# Substitutions in a nanobody against a TIM barrel protein

The target is a xylose isomerase-like TIM barrel domain-containing protein from an Acidobacteriota bacterium.

Target sequence: MVNIAVDGEHSPYATDRAERDKAVAFSRQWVDAAVAIGSPCIRTNLPAAKDSKPKVERTADSLSRVVEYAAAKKIVVNLENDNPLSEDPFFLVKVIEKVNSPWLHALPDFANTLARYDEKHAYEGIDAMFAHAYCISHVKDGEPDEKGKLVHVDMAKTFGFLKQHGYKGYLSMEFDQPGDPYRGTAALIETTVKYLS

Starting nanobody, numbered sequentially rather than by an antibody scheme: QVQLVETGGGLVQAGGSLRLSCVASGGTFSIKRMGWFRQAPGKERDFVAGIYWNADYTYYQDSVKGRFTISRDNAKNTVYLQMNSLKPEDTAVYYCKAKVYPIYSGGGYEYVWGRGTLVTVSS

All structures and binding changes are computed predictions, not measurements.

## CDR2 and CDR3

Trial 1 puts aspartate in place of Tyr59 (CDR2) and isoleucine in place of Tyr101 (CDR3). The starting nanobody has no reliable pose, so neither tyrosine has assignable contacts. Relative to this parent sequence, the pair seems to disfavor complex formation. The pose stays uncertain, offering no explanation. The parent sequence carries forward, as it does unless a variant outperforms it.

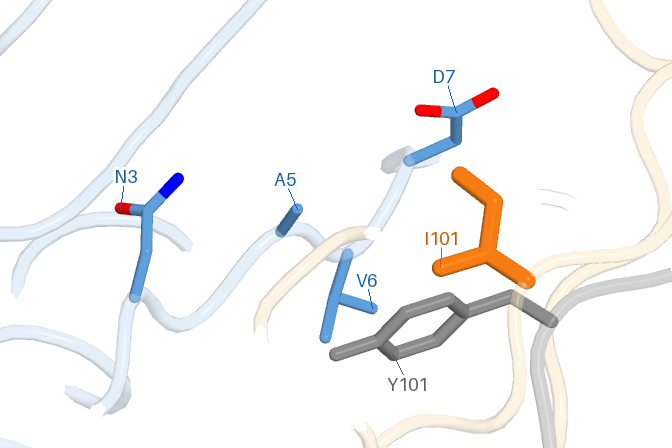
Isoleucine in place of Tyr101 (old side chain gray, new orange), with target Asn3, Ala5, Val6 and Asp7 (blue). Only one of the repeated predictions is pictured each time, with dashes for its possible hydrogen bonds; the discussion ignores those that don't recur across predictions.

Trial 2 tests aspartate in place of Tyr57 (CDR2), with phenylalanine in place of Tyr104 and leucine in place of Tyr111 (both CDR3), again without known contacts. The set is predicted to harm binding. No dependable pose emerges to show why.

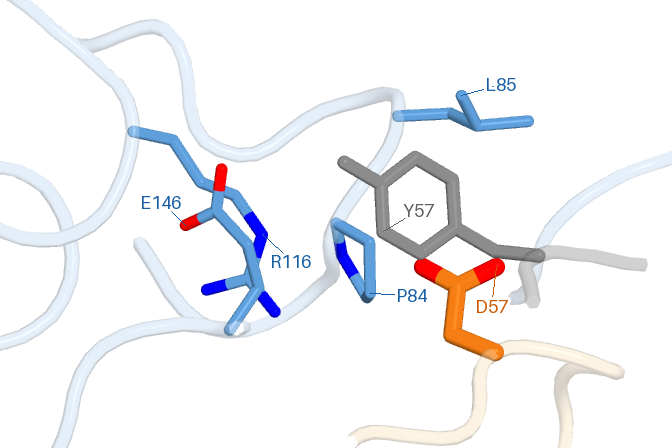
Aspartate in place of Tyr57, with target Pro84, Leu85, Arg116 and Glu146.

Trial 3 introduces tryptophan in place of Tyr52 and tyrosine in place of Asp56, both in the still unplaced CDR2. This is likely an improvement, and it becomes the parent sequence. A defined pose appears: Trp52 rests on target Pro84 and hydrogen-bonds to Glu146, while Tyr56 lies along target Ala48, Ala49 and Lys50. Broad rings plausibly suit these small or aliphatic loop surfaces.

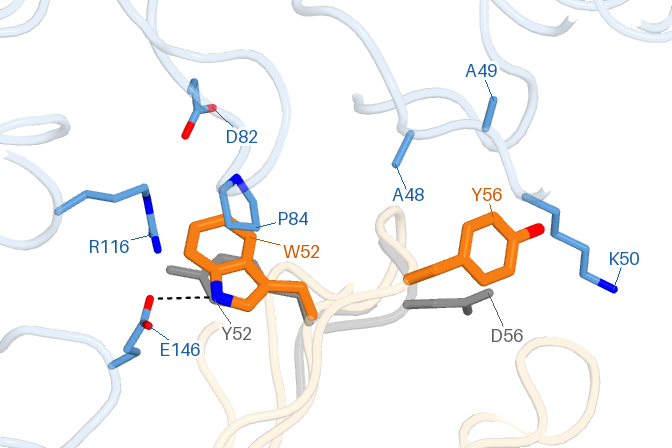
Tryptophan in place of Tyr52 and tyrosine in place of Asp56, with target Ala48, Lys50, Pro84 and Glu146.

Trial 4 puts arginine in place of Asn54 (CDR2), whose backbone hydrogen-bonds to target Ala48 and Asn83, and asparagine in place of Lys99 (CDR3), near target Lys140. The pair seems to strongly disfavor complex formation. The pose dissolves, so removing a like-charge pairing is not enough to help here.

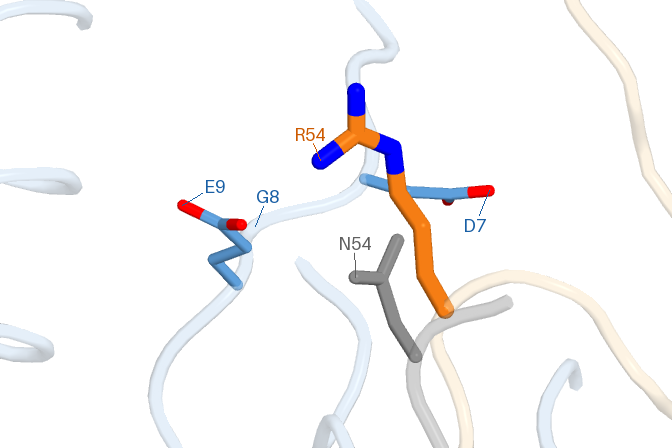
Arginine in place of Asn54, with target Asp7, Gly8 and Glu9.

## Around the target's Pro84 and Ala48 loops

Trial 5 combines aspartate in place of Ala55, which touches target Pro84, aspartate in place of Tyr56, which covers target Ala48 to Lys50, and serine in place of Gly108, a CDR3 residue without stable contacts. The predicted effect on binding is harmful. The pose becomes unreliable, possibly for want of the Tyr56 ring.

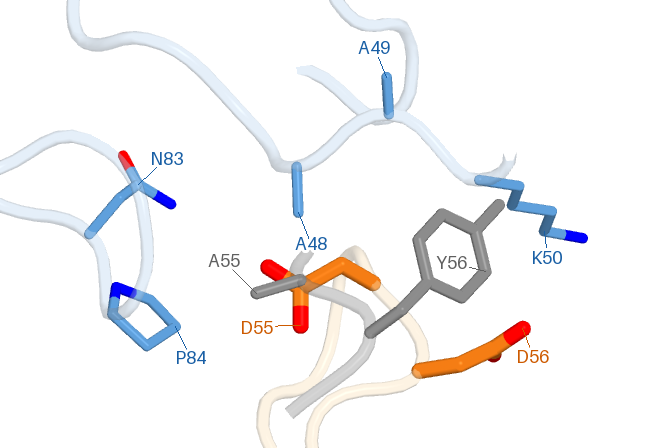
Aspartate in place of both Ala55 and Tyr56, with target Ala48, Lys50, Asn83 and Pro84.

Trial 6 again puts aspartate in place of Ala55, now with alanine in place of Val100 and histidine in place of Tyr111. Of these CDR3 residues, Val100 has no lasting contact and Tyr111 touches target Asp176. The set is likely a large improvement and becomes the parent sequence.

In a shifted pose, Asp55 fits against target Pro47, Ala48 and Pro84, hydrogen-bonding to Asn83 and the Ala48 backbone. His111 meets target Pro144, Gln177 and Pro178 and hydrogen-bonds to both the side chain and backbone of Asp176. Ala100 makes no stable contact, while framework Phe37 reaches target Lys147 and Gly148. Compact polar groups appear to suit both sites, though no substitution is isolated.

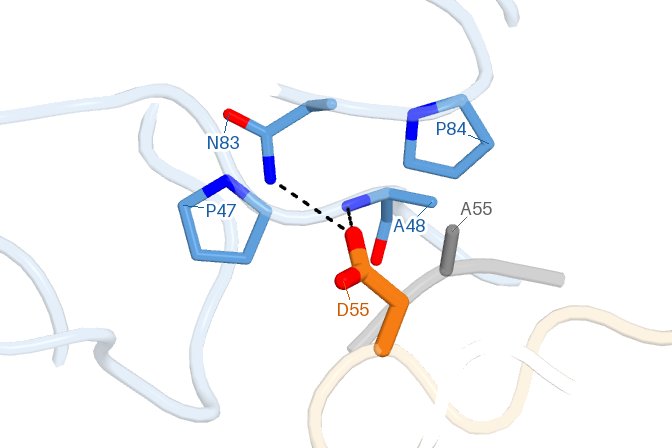
Aspartate in place of Ala55, with target Pro47, Ala48, Asn83 and Pro84.

## The acidic patch around target Asp176

Trial 7 tests leucine in place of Tyr109, a CDR3 residue that leans on target Asp176 and forms a backbone-to-backbone hydrogen bond with Phe175. The substitution seems to disfavor complex formation. Leu109 still touches Asp176 but loses the bond, even as the nanobody's Lys99 gains a salt bridge to target Glu143. The ring may help hold the backbone in position.

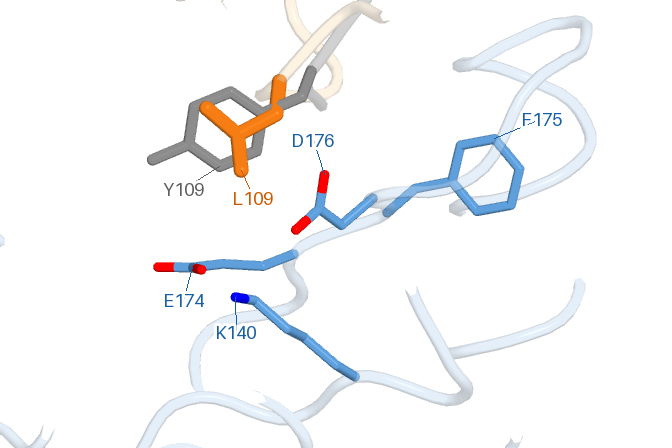
Leucine in place of Tyr109, with target Lys140, Phe175 and Asp176.

Trial 8 puts tryptophan in place of Tyr59, which rests on target Glu146, arginine in place of Lys99, now salt-bridged to target Asp176, and phenylalanine in place of Tyr109. The set is predicted to be very harmful to binding. Trp59 hydrogen-bonds to the target's Glu146 backbone, Arg99 bridges Glu143 and Asp176, and Phe109 keeps the tyrosine's contacts. However, Trp52 loses its bond to target Glu146, Asp55 leaves Pro84 and Phe37 leaves Lys147. The added bulk may disturb these neighboring contacts.

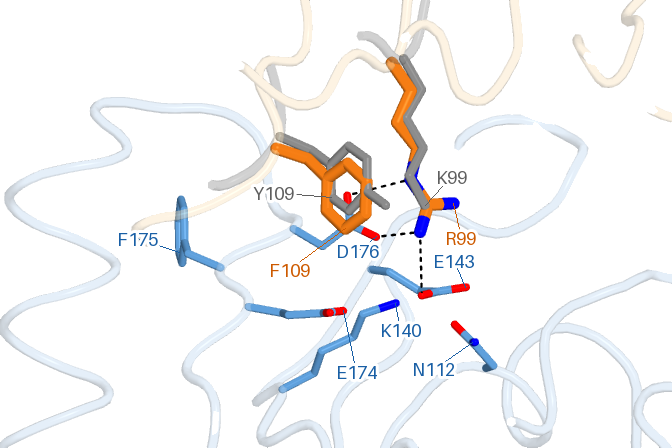
Phenylalanine in place of Tyr109 and arginine in place of Lys99, with target Glu143, Phe175 and Asp176.

Trial 9 introduces tyrosine in place of Lys32 (CDR1), asparagine in place of Lys99 and leucine in place of Gly107 (CDR3). Lys32 forms salt bridges with target Asp7 and Asp82, Lys99 pairs with Asp176, and Gly107 only grazes Phe175. This is likely a major setback. No credible pose remains, perhaps because these acidic sites lose their positive partners.

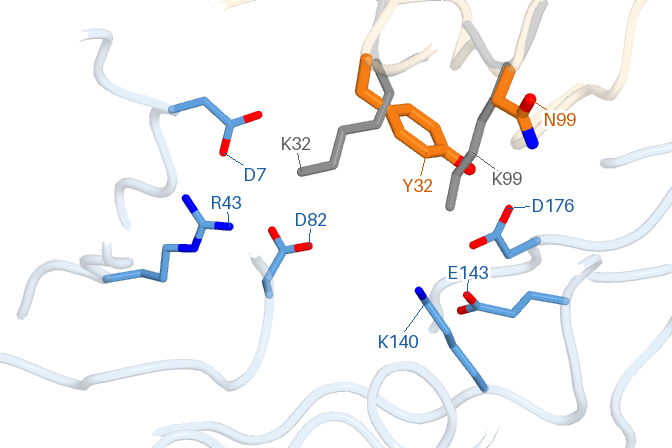
Tyrosine in place of Lys32 and asparagine in place of Lys99, overlaid on the parent pose with target Asp7, Asp82 and Asp176.

## The target's Pro84 and Asp176 loops

Trial 10 uses lysine in place of Trp52, which spans target Asn83, Pro84 and Glu146, and lysine in place of His111, which bonds to target Asp176. The pair seems to strongly disfavor complex formation. The model cannot place the nanobody reliably, suggesting that charge alone cannot replace the fit of these rings.

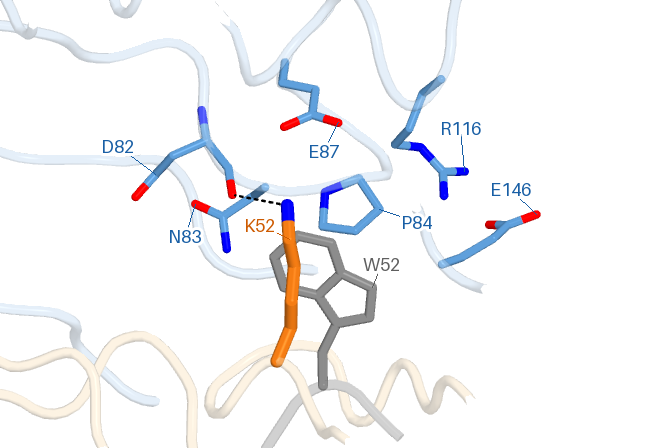
Lysine in place of Trp52, with target Asn83, Pro84 and Glu146.

Trial 11 puts alanine in place of Asp55, which bonds to target Ala48 and Asn83, and phenylalanine in place of Tyr104, which has no stable contact. The predicted harm to binding is large. The pose shifts: Ala55 retains only target Pro84, Phe104 meets target Trp30, and Lys99 loses its salt bridge. This supports a role for the hydrogen bonds of Asp55, although Phe104 may contribute to the decline.

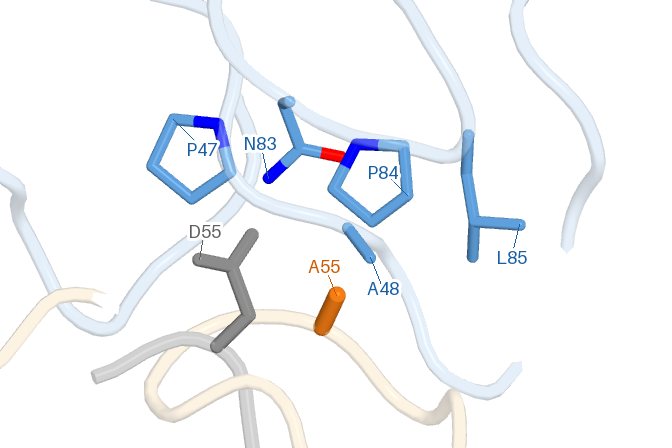
Alanine in place of Asp55, with target Pro47, Ala48, Asn83 and Pro84.

Trial 12 tests arginine in place of Tyr109, the partner of target Phe175 and Asp176. It is likely a setback. In a shifted pose, Arg109 forms salt bridges with target Glu174 and Asp176, but approaches the like-charged Lys140 and loses the Phe175 backbone bond. As with leucine, backbone placement may outweigh new charge pairs.

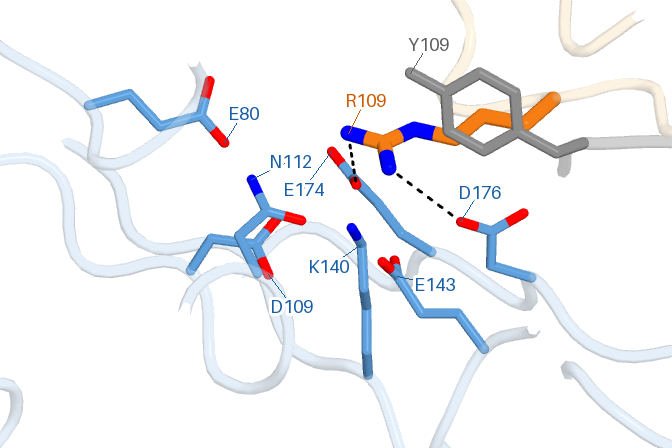
Arginine in place of Tyr109, with target Lys140, Glu174 and Asp176.

Trial 13 combines valine in place of Asp55, lysine in place of Tyr59 and isoleucine in place of Gly107. The old residues respectively bond to target Ala48 and Asn83, rest on Glu146 and brush Phe175. The set seems to strongly disfavor complex formation. The pose is lost, obscuring the cause, though valine cannot reproduce aspartate's side-chain hydrogen bonds.

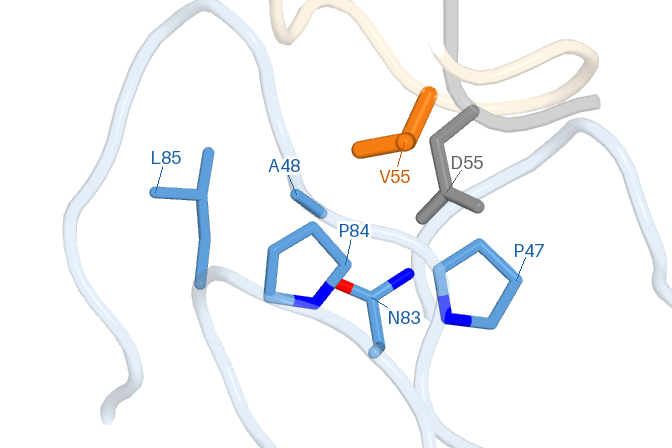
Valine in place of Asp55, with target Pro47, Ala48, Asn83 and Pro84.

Trial 14 puts valine in place of Lys97 (CDR3), in marginal contact with target Pro144, and asparagine in place of Tyr109, beside target Phe175 and Asp176. The pair is predicted to harm binding. The pose moves and Val97 has no steady partner. Asn109 hydrogen-bonds to target Asp176 but loses the Phe175 bond, and His111 loosens its hold on Asp176. Again, the missing ring may be responsible.

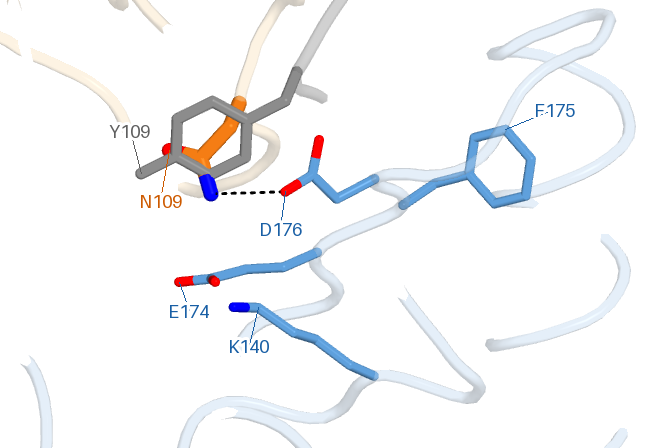
Asparagine in place of Tyr109, with target Glu174, Phe175 and Asp176.

## Around target Glu146 and Phe175

Trial 15 introduces asparagine in place of Arg33 (CDR1), histidine in place of Trp52 and glutamine in place of His111. The old residues hydrogen-bond to the target's Pro144 backbone, Glu146 and Asp176, respectively. This is likely a major setback. No trustworthy pose survives, perhaps because the replacements lack the necessary reach or shape.

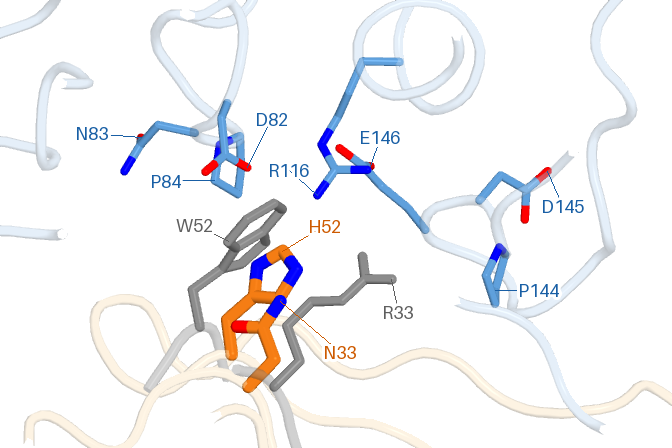
Histidine in place of Trp52 and asparagine in place of Arg33, with target Pro84, Pro144 and Glu146.

Trial 16 tests tyrosine in place of Gly108, which skims target Phe175 and Pro181. The substitution seems to favor complex formation and enters the parent sequence. Tyr108 packs against both residues, and neighboring Gly107 gains a backbone bond to target Phe175, although Trp52 leaves target Asn83. The ring probably covers nonpolar surface that glycine leaves exposed.

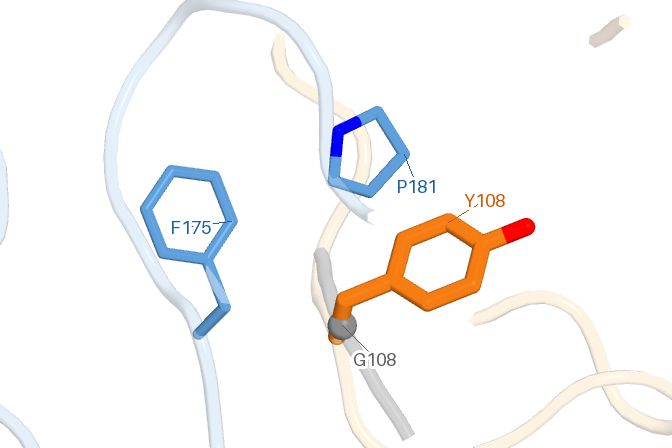
Tyrosine in place of Gly108, with target Phe175 and Pro181.

Trial 17 puts arginine in place of Tyr59, which lies on target Glu146, and serine in place of Lys99, which pairs with target Asp176. The pair is predicted to be very harmful to binding. The pose becomes indeterminate, as in the other trials that remove the charge at position 99, though none isolates that change.

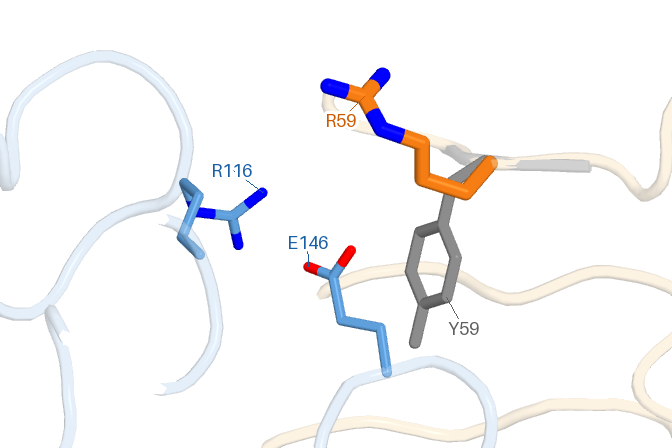
Arginine in place of Tyr59, overlaid on the parent pose with target Arg116 and Glu146.

Trial 18 combines aspartate in place of Tyr56, which lines target Ala48 to Lys50, serine in place of Tyr108, which covers target Phe175 and Pro181, and tyrosine in place of Glu110 (CDR3), which lacks stable contacts. It is likely a major setback. Asp56 forms a salt bridge with target Lys50, Ser108 hydrogen-bonds to Thr185 and the Phe175 backbone, and Tyr110 reaches Pro181. These gains apparently cannot offset the lost rings and the lost backbone bonds of Tyr56 and Gly107.

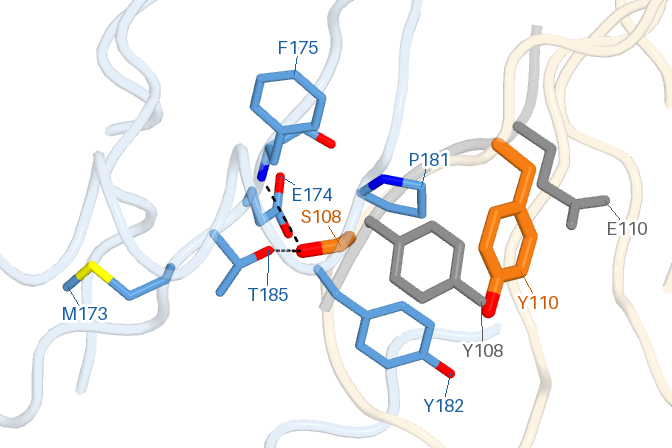
Serine in place of Tyr108 and tyrosine in place of Glu110, with target Phe175, Pro181 and Thr185.

## The resulting interface

The best design carries the substitutions from trials 3, 6 and 16. It is predicted to bind far better than the starting nanobody, with moderate confidence in the interface.

Final sequence: QVQLVETGGGLVQAGGSLRLSCVASGGTFSIKRMGWFRQAPGKERDFVAGIWWNDYYTYYQDSVKGRFTISRDNAKNTVYLQMNSLKPEDTAVYYCKAKAYPIYSGGYYEHVWGRGTLVTVSS

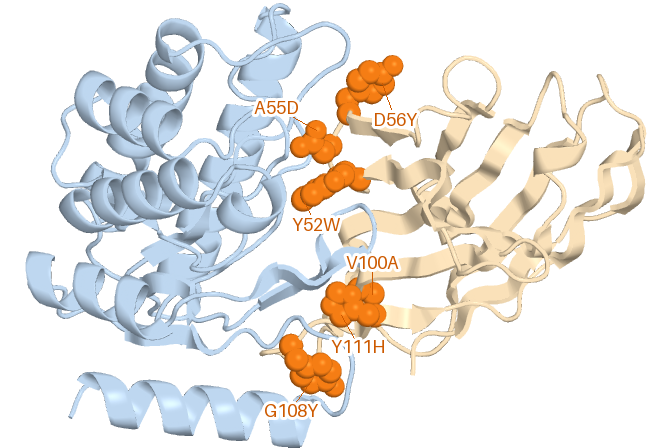
The final complex, with the target pale blue, the nanobody pale orange and the changed side chains as orange spheres.

In CDR2, the predictions favor aromatic rings and a short hydrogen-bond acceptor: Trp52 on target Pro84 and Glu146, Tyr56 along target Ala48 to Lys50, and Asp55 bonded to target Ala48 and Asn83. In CDR3, they favor Tyr108 over target Phe175 and Pro181, Tyr109 with its backbone bonded to target Phe175, and a compact polar ring, His111, at target Asp176. Lys32 and Lys99 supply positive charge for the target's Asp7, Asp82 and Asp176, while Arg33 and Tyr59 adjoin target Glu146 and framework Phe37 and Phe47 cover target Lys147.

Only positions 108 and 109 are tested alone, so the other preferences are less certain. The predictions argue against neutralizing Lys99, putting a nonpolar residue at position 55, or trading interface rings for extra salt bridges, especially at the cost of backbone hydrogen bonds.